The starting design is a nanobody (VHH) modelled against a DUF4248 domain-containing protein from Bacteroidales. No measurements enter this account: every structure and every effect on binding is predicted.

Target sequence: MKTETTATSVNPKEMPETANSTRIQTYSKSQLATLYLPHIQSASARRTLRSWIAQNTELQAALAQTGYSEKAILLTPAQVGLFFKFLGEP

Starting design: EVKLVESGGGLVQPGGSLRLSCAASGFISRIIQMGWYRQTPGKQRDLVADIFDTGSTDYGDSVKGRFTISRDNTKNTVYLQMNSLKPEDTAVYYCAAFAQGGRIKAYWGQGTQVTVSS

Computed backbone of the complex, before any changes:
Amino acid sequence: MKTETTATSVNPKEMPETANSTRIQTYSKSQLATLYLPHIQSASARRTLRSWIAQNTELQAALAQTGYSEKAILLTPAQVGLFFKFLGEP
Amino acid sequence: EVKLVESGGGLVQPGGSLRLSCAASGFISRIIQMGWYRQTPGKQRDLVADIFDTGSTDYGDSVKGRFTISRDNTKNTVYLQMNSLKPEDTAVYYCAAFAQGGRIKAYWGQGTQVTVSS
């Protein structure tokens, strides 16, 4: 079962349209994990994403500069961009 | 072309054991992670066990202490030793390999049926 967090109070920042196939924008961790792993149950996908972070020291260092927290539900566009840079776009 | 071949599934009684094998071949990019996921009809695939090229492992909560993943890096082969099997372990087990050249790509085997029934 795919679990998508719909935050009615969240206002995604408006970004200029780019040539990318996947837009850099606010995502929940669950949403981002599902983009990478669309056929995997949501909790398993998040766990796998966490493992990818744990095995990528460059991504860890870059995320640390943004104030990344393992407890945060939402990822900023800057953080999403770092995932795309170091893991590639989904 | 990466190809994954699973073997070792079958029918076993509760409390029994099975050992699954998965051999990867034909890869171009580095395989950074291999693992096992399982699926029952009408549901998405759930993590059973992962092993990274560093040797780090992870397990789904329901299988910790009963299942052990291991990897033979010289053959790009992973094994899943499944002990103390329960009826809720019944599923199709898929081998997965994650390779990264630039982006991470997931590759899946054909699946092997494991049935735990008295």

Numbering is sequential along each chain and follows no antibody scheme. Residues belong to the binder unless identified as the target's.

The nanobody engages through its framework as well as its CDR loops. Tyr37, Gln44 and Trp108 gather around target Ile40, while Arg45 pairs backbone to backbone with target His39 and Gln41. Asp58 and Asp61 form salt bridges with target Arg47. Gln33 in CDR1, Phe52 in CDR2 and Phe98 in CDR3 all meet target Trp52, which lies in a helix. Further along CDR3, Gln100, Arg103 and Ile104 hydrogen-bond to the target backbone between Phe86 and Pro90.

Each step is compared with the best design so far, called the reference.

## Step 1: position 98

Phe98→Asn is predicted to weaken binding greatly. The CDR3 phenylalanine lies against target Leu37 and Trp52, whereas asparagine reaches only the tryptophan. A small polar amide is probably a poor substitute for a ring spanning two hydrophobic side chains. The starting design remains the reference.

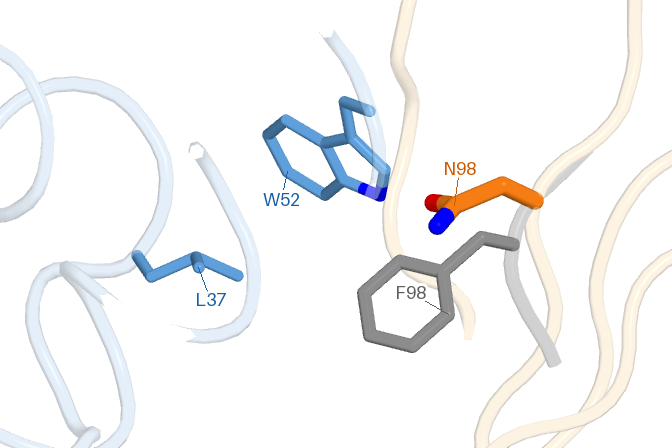
Phe98→Asn beside target Leu37 and Trp52, with the old side chain in gray, the new one in orange and target residues in blue. Here and below, any dashes link polar atoms that lie close in one sampled model; the text counts only contacts that most of the models share.

## Step 2: positions 53 and 100

With Asp53→Leu + Gln100→Leu in place, the binder is expected to hold the target more tightly. In CDR2, Asp53 has no persistent contact, and Leu53 only grazes target Gln55. In CDR3, position 100 trades a hydrogen bond to the backbone of target Phe86 for nonpolar contact with target Leu87.

Nearby, Gln33 switches its hydrogen bonding from target Trp52 to target Ser51 and Gln55, Thr54 releases target Gln55, and Ile104 loses its packing against target Leu87. The leucine-to-leucine contact is a plausible source of the gain, but neither mutation is tested alone. Both are carried forward.

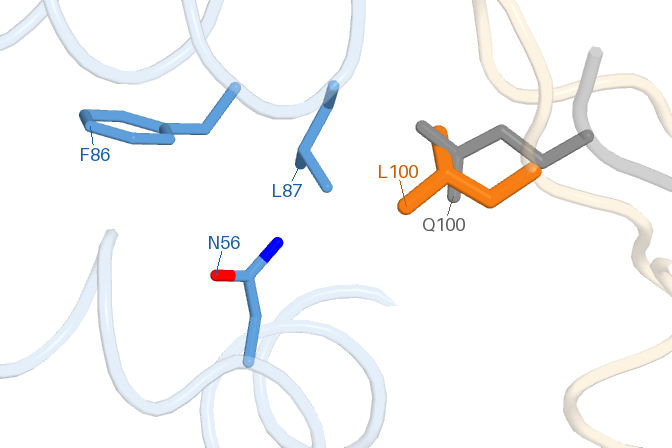
Gln100→Leu with target Asn56, Phe86 and Leu87.

## Step 3: position 103

Against the reference, Arg103→Ala sharply lowers predicted affinity. Both residues touch target Gly88, but alanine loses the hydrogen bond to the backbone of target Glu89. This suggests that the target's terminal loop favors a long side chain able to donate to a backbone carbonyl. Arg103 is retained.

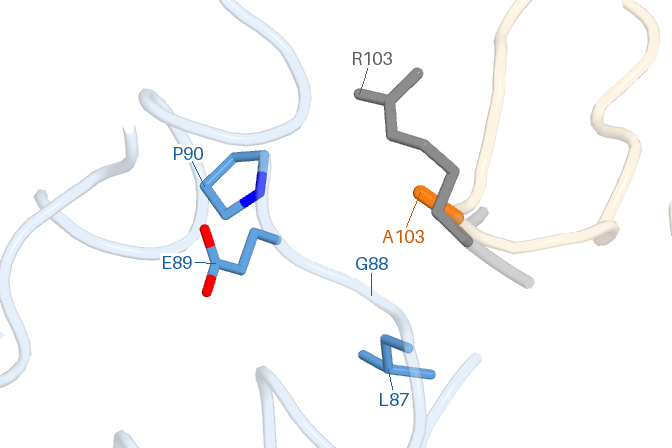
Arg103→Ala beside target Leu87, Gly88, Glu89 and Pro90.

## Step 4: position 56

In this model, Ser56→Gly appears to leave the nanobody better at binding the target. Neither residue makes lasting contact from this CDR2 position, so the contacts do not explain the gain. Glycine may let the loop adopt a more favorable backbone shape. The mutation joins the reference.

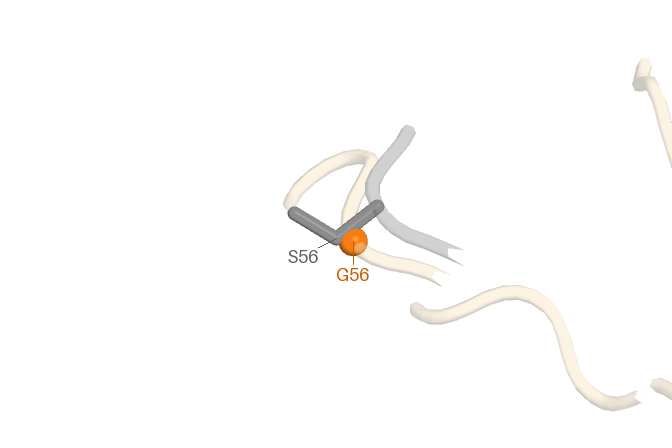
Ser56→Gly, with no target residue near enough to be drawn.

## Step 5: position 103

Computed binding after Arg103→Lys is about the same. In the current reference, arginine hydrogen-bonds to the backbone of target Glu89 and Pro90. Lysine keeps the first of these bonds and rests against target Gly88, so another long, positively charged donor seems to serve as well. The reference is unchanged.

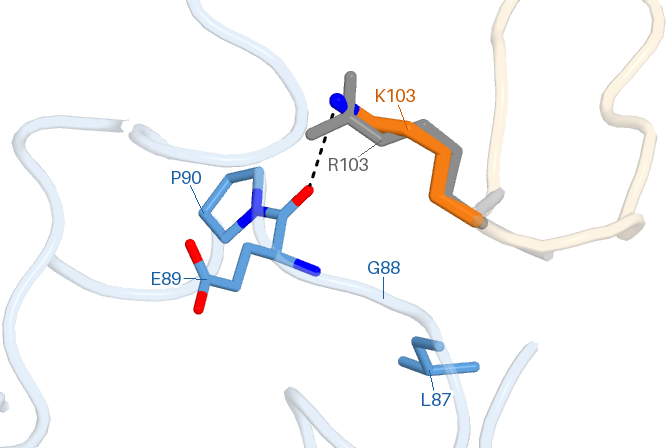
Arg103→Lys with the target segment from Leu87 to Pro90.

## Step 6: position 53

Leu53→Ile neither raises nor lowers predicted affinity appreciably relative to the reference. Both isomers hydrogen-bond to target Gln55 through their own backbone, an interaction that should depend little on side-chain branching. Leu53 stays.

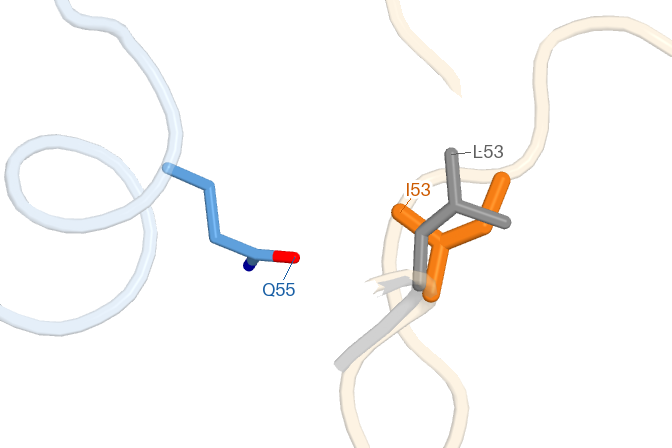
Leu53→Ile next to target Gln55.

## Step 7: positions 52 and 53

Phe52→Asn + Leu53→Ser has essentially no effect on modelled binding. Asn52 keeps the phenylalanine's contact with target Gln55 but not with target Ser51, and position 53 still hydrogen-bonds to target Gln55. Ile32 now engages that glutamine too, while Asp50 replaces Gln33 as the hydrogen-bond partner of target Ser51. These rearrangements may offset the loss of the ring on a polar stretch of helix. Neither mutation is kept.

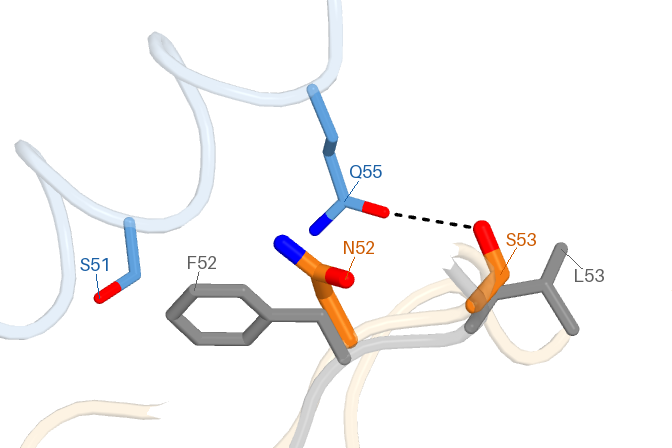
Phe52→Asn + Leu53→Ser with target Ser51 and Gln55.

## Step 8: positions 98 and 104

Once Phe98→Ile + Ile104→Asn is introduced, the nanobody is predicted to bind far more loosely. Ile98 still meets target Trp52 but no longer reaches target Leu37 or Thr48. Ile104 lies against target Tyr36 and Trp52 and pairs with the backbone of target Leu87, whereas Asn104 holds none of these contacts.

Reduced hydrophobic cover around target Trp52 is a likely cause, in line with step 1, although the share of each mutation is unknown. The pair is set aside.

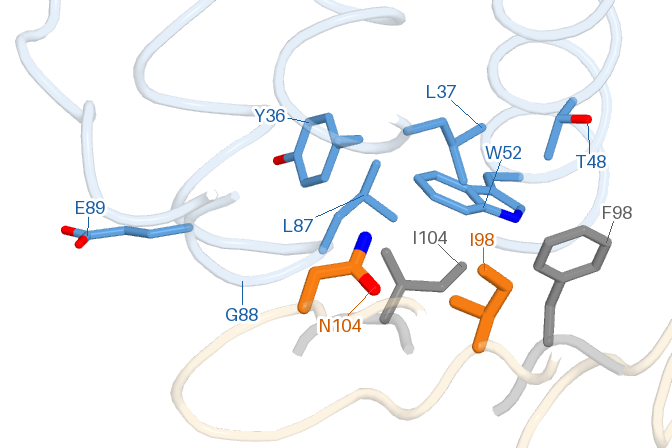
Phe98→Ile + Ile104→Asn among target residues including Tyr36, Leu37, Thr48, Trp52 and Leu87.

## Step 9: position 102

Gly102→Leu keeps computed affinity near the level of the reference. The CDR3 glycine skims target Gly88, and even the much larger leucine only brushes target Leu87 and Gly88. The position appears too peripheral for added bulk to help, and Gly102 remains.

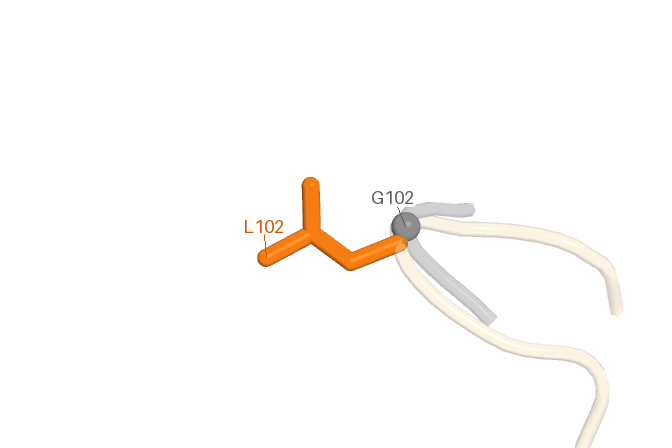
Gly102→Leu, with no target residue within drawing range.

## Step 10: position 53

In the model, Leu53→Val leaves the binder no better or worse to any clear degree. The backbone hydrogen bond to target Gln55 fades to a marginal contact, and Arg45 no longer rests on target Ile40. Neither change seems decisive, and the reference keeps leucine.

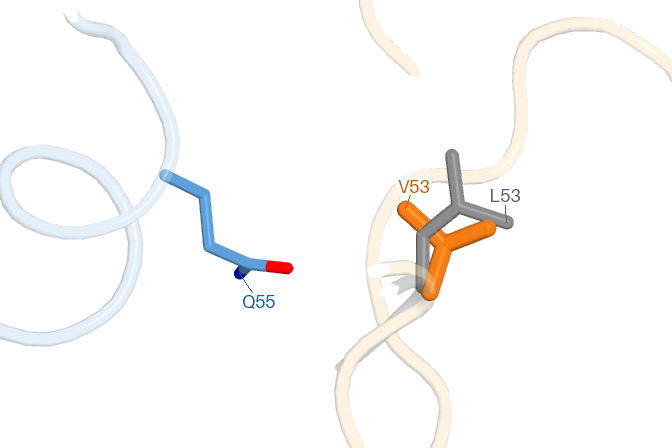
Leu53→Val beside target Gln55.

## Step 11: positions 50 and 59

Predicted binding after Asp50→Lys + Tyr59→Phe is much weaker. In CDR2, Asp50 lightly touches target Thr48 and Ser51, and lysine hydrogen-bonds to both. Position 59 keeps its backbone bond to target Arg47, while framework Leu47 loses its packing against target Ser44.

These contacts do not readily explain so large a drop. A charge reversal near the helix carrying target Arg47 and Arg50 may be unfavorable, but the two mutations are not separated. Neither is carried forward.

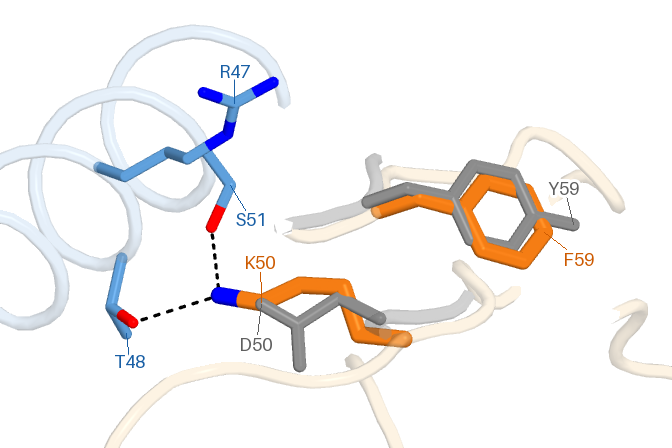
Asp50→Lys + Tyr59→Phe with target Arg47, Thr48 and Ser51.

## Step 12: positions 32 and 103

For Ile32→Gln + Arg103→Ser, expected affinity falls far below that of the reference. Position 32 in CDR1 makes only glancing contact before and after. Ser103 just reaches target Glu89, and the arginine's bonds to the backbone of target Glu89 and Pro90 disappear. A side chain too short for this loop would fit steps 3 and 5, though Gln32 may also contribute. The reference stands.

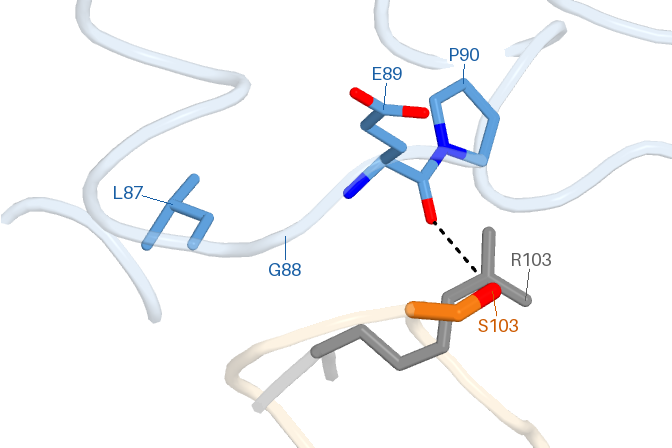
Arg103→Ser alongside target Leu87, Gly88, Glu89 and Pro90.

## Step 13: position 52

Phe52→Thr is predicted to have little or no effect on binding. Threonine maintains contact with target Gln55 and gives up target Ser51, which also loses its hydrogen bond with Gln33. Ile32 gains a backbone bond to target Gln55. As in step 7, the aromatic ring appears dispensable, but the mutation is not adopted.

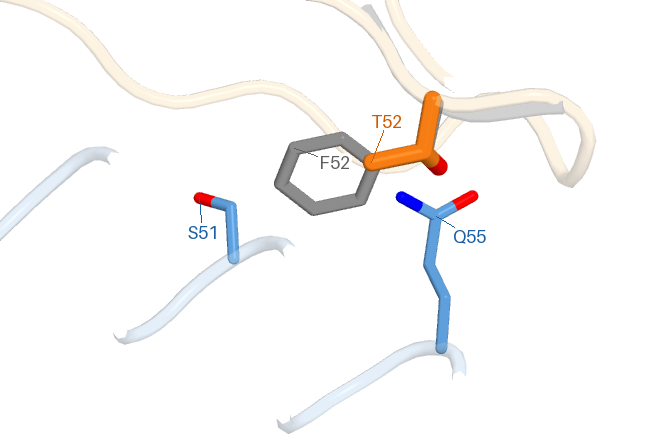
Phe52→Thr next to target Ser51 and Gln55.

## Step 14: position 52

With Phe52→Met in place, the modelled nanobody binds the target more tightly. Like phenylalanine, methionine lies against both target Ser51 and Gln55. Ile32 gains its backbone bond to target Gln55 and Asp58 adds a salt bridge to target Arg50, while Gln33 loses its bond to target Ser51.

A long, flexible side chain may preserve the packing that asparagine and threonine give up while still letting neighboring residues engage the helix. Met52 enters the reference.

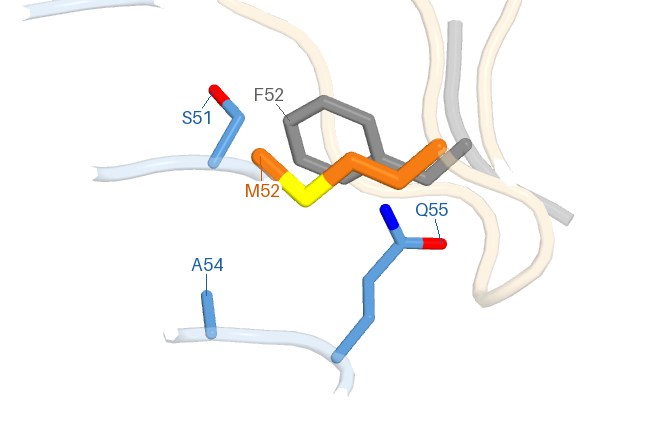
Phe52→Met with target Ser51, Ala54 and Gln55.

## Step 15: positions 33 and 100

With the reference as the baseline, Gln33→Phe + Leu100→Ile greatly lowers computed affinity. Phe33 settles against target Thr48, Ser51 and Trp52 but cannot reproduce the glutamine's hydrogen bond to target Gln55. Ile100 loses contact with target Leu87, and Gln44 loses a bond to the backbone of target Pro38. The added aromatic packing apparently fails to compensate, and either mutation could be responsible. Both are dropped.

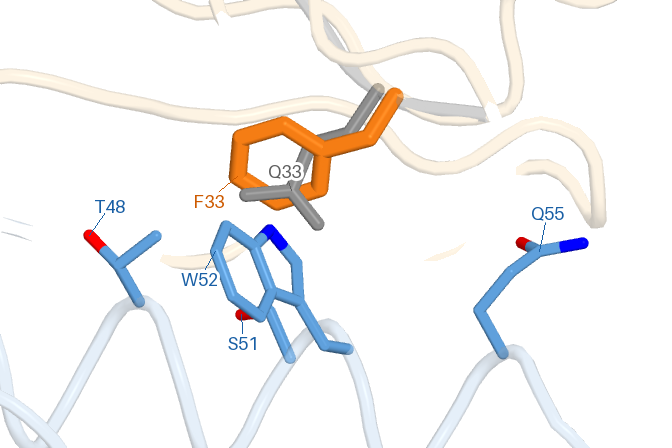
Gln33→Phe beside target Thr48, Ser51, Trp52 and Gln55.

## Step 16: position 33

In this model, Gln33→Ser appears to leave the nanobody worse at binding the target. Serine hydrogen-bonds to target Trp52 instead of target Gln55. Polarity alone therefore seems insufficient, and the longer reach of glutamine probably matters. Gln33 is retained.

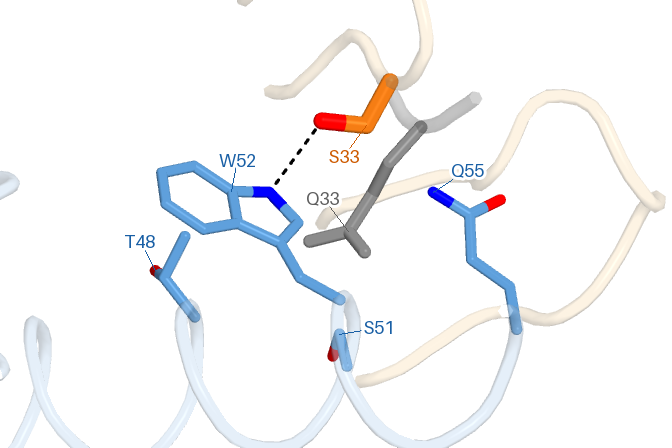
Gln33→Ser with target Thr48, Ser51, Trp52 and Gln55.

## The resulting design and the target's preferences

The best design of the series carries Phe52→Met + Asp53→Leu + Ser56→Gly + Gln100→Leu. Its predicted binding is far better than that of the starting design, and its interface is modelled with confidence.

Final design: EVKLVESGGGLVQPGGSLRLSCAASGFISRIIQMGWYRQTPGKQRDLVADIMLTGGTDYGDSVKGRFTISRDNTKNTVYLQMNSLKPEDTAVYYCAAFALGGRIKAYWGQGTQVTVSS

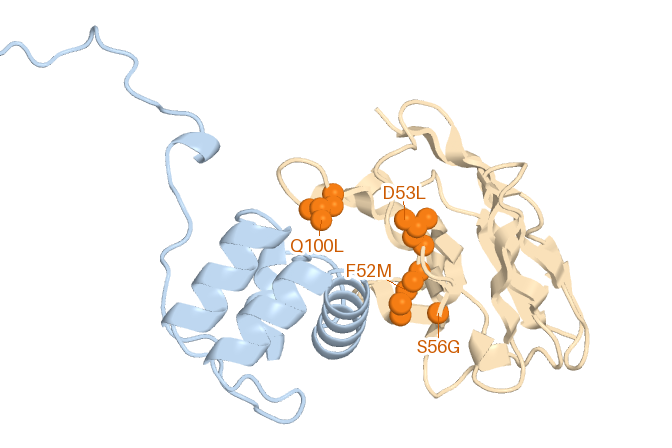
The whole final complex, with the target in pale blue, the binder in pale orange and side chains that differ from the start as orange spheres.

The predictions favor a hydrophobic CDR3 face, with Phe98 against target Leu37, Thr48 and Trp52, Ile104 against target Trp52 and Leu87, and Leu100 against target Leu87. Of these, only position 98 is tested alone. They also favor a long, positive hydrogen-bond donor at 103, either arginine or lysine, although the final model shows Arg103 only resting against target Gly88.

Along the target helix, the preferred residues are glutamine at 33, reaching target Gln55, and methionine at 52. Glycine is favored at 56 despite making no contact, while positions 53 and 102 tolerate the substitutions tried. Tyr37, Gln44 and Trp108 around target Ile40, and Asp58 and Asp61 facing the target's arginines, also form part of the modelled interface but are never varied.

The predictions argue against short side chains at 33 or 103 and against shrinking Phe98. On the weaker evidence of paired mutations, they also discourage a polar residue at 104, a positive charge at 50, and an aromatic ring at 33 combined with isoleucine at 100.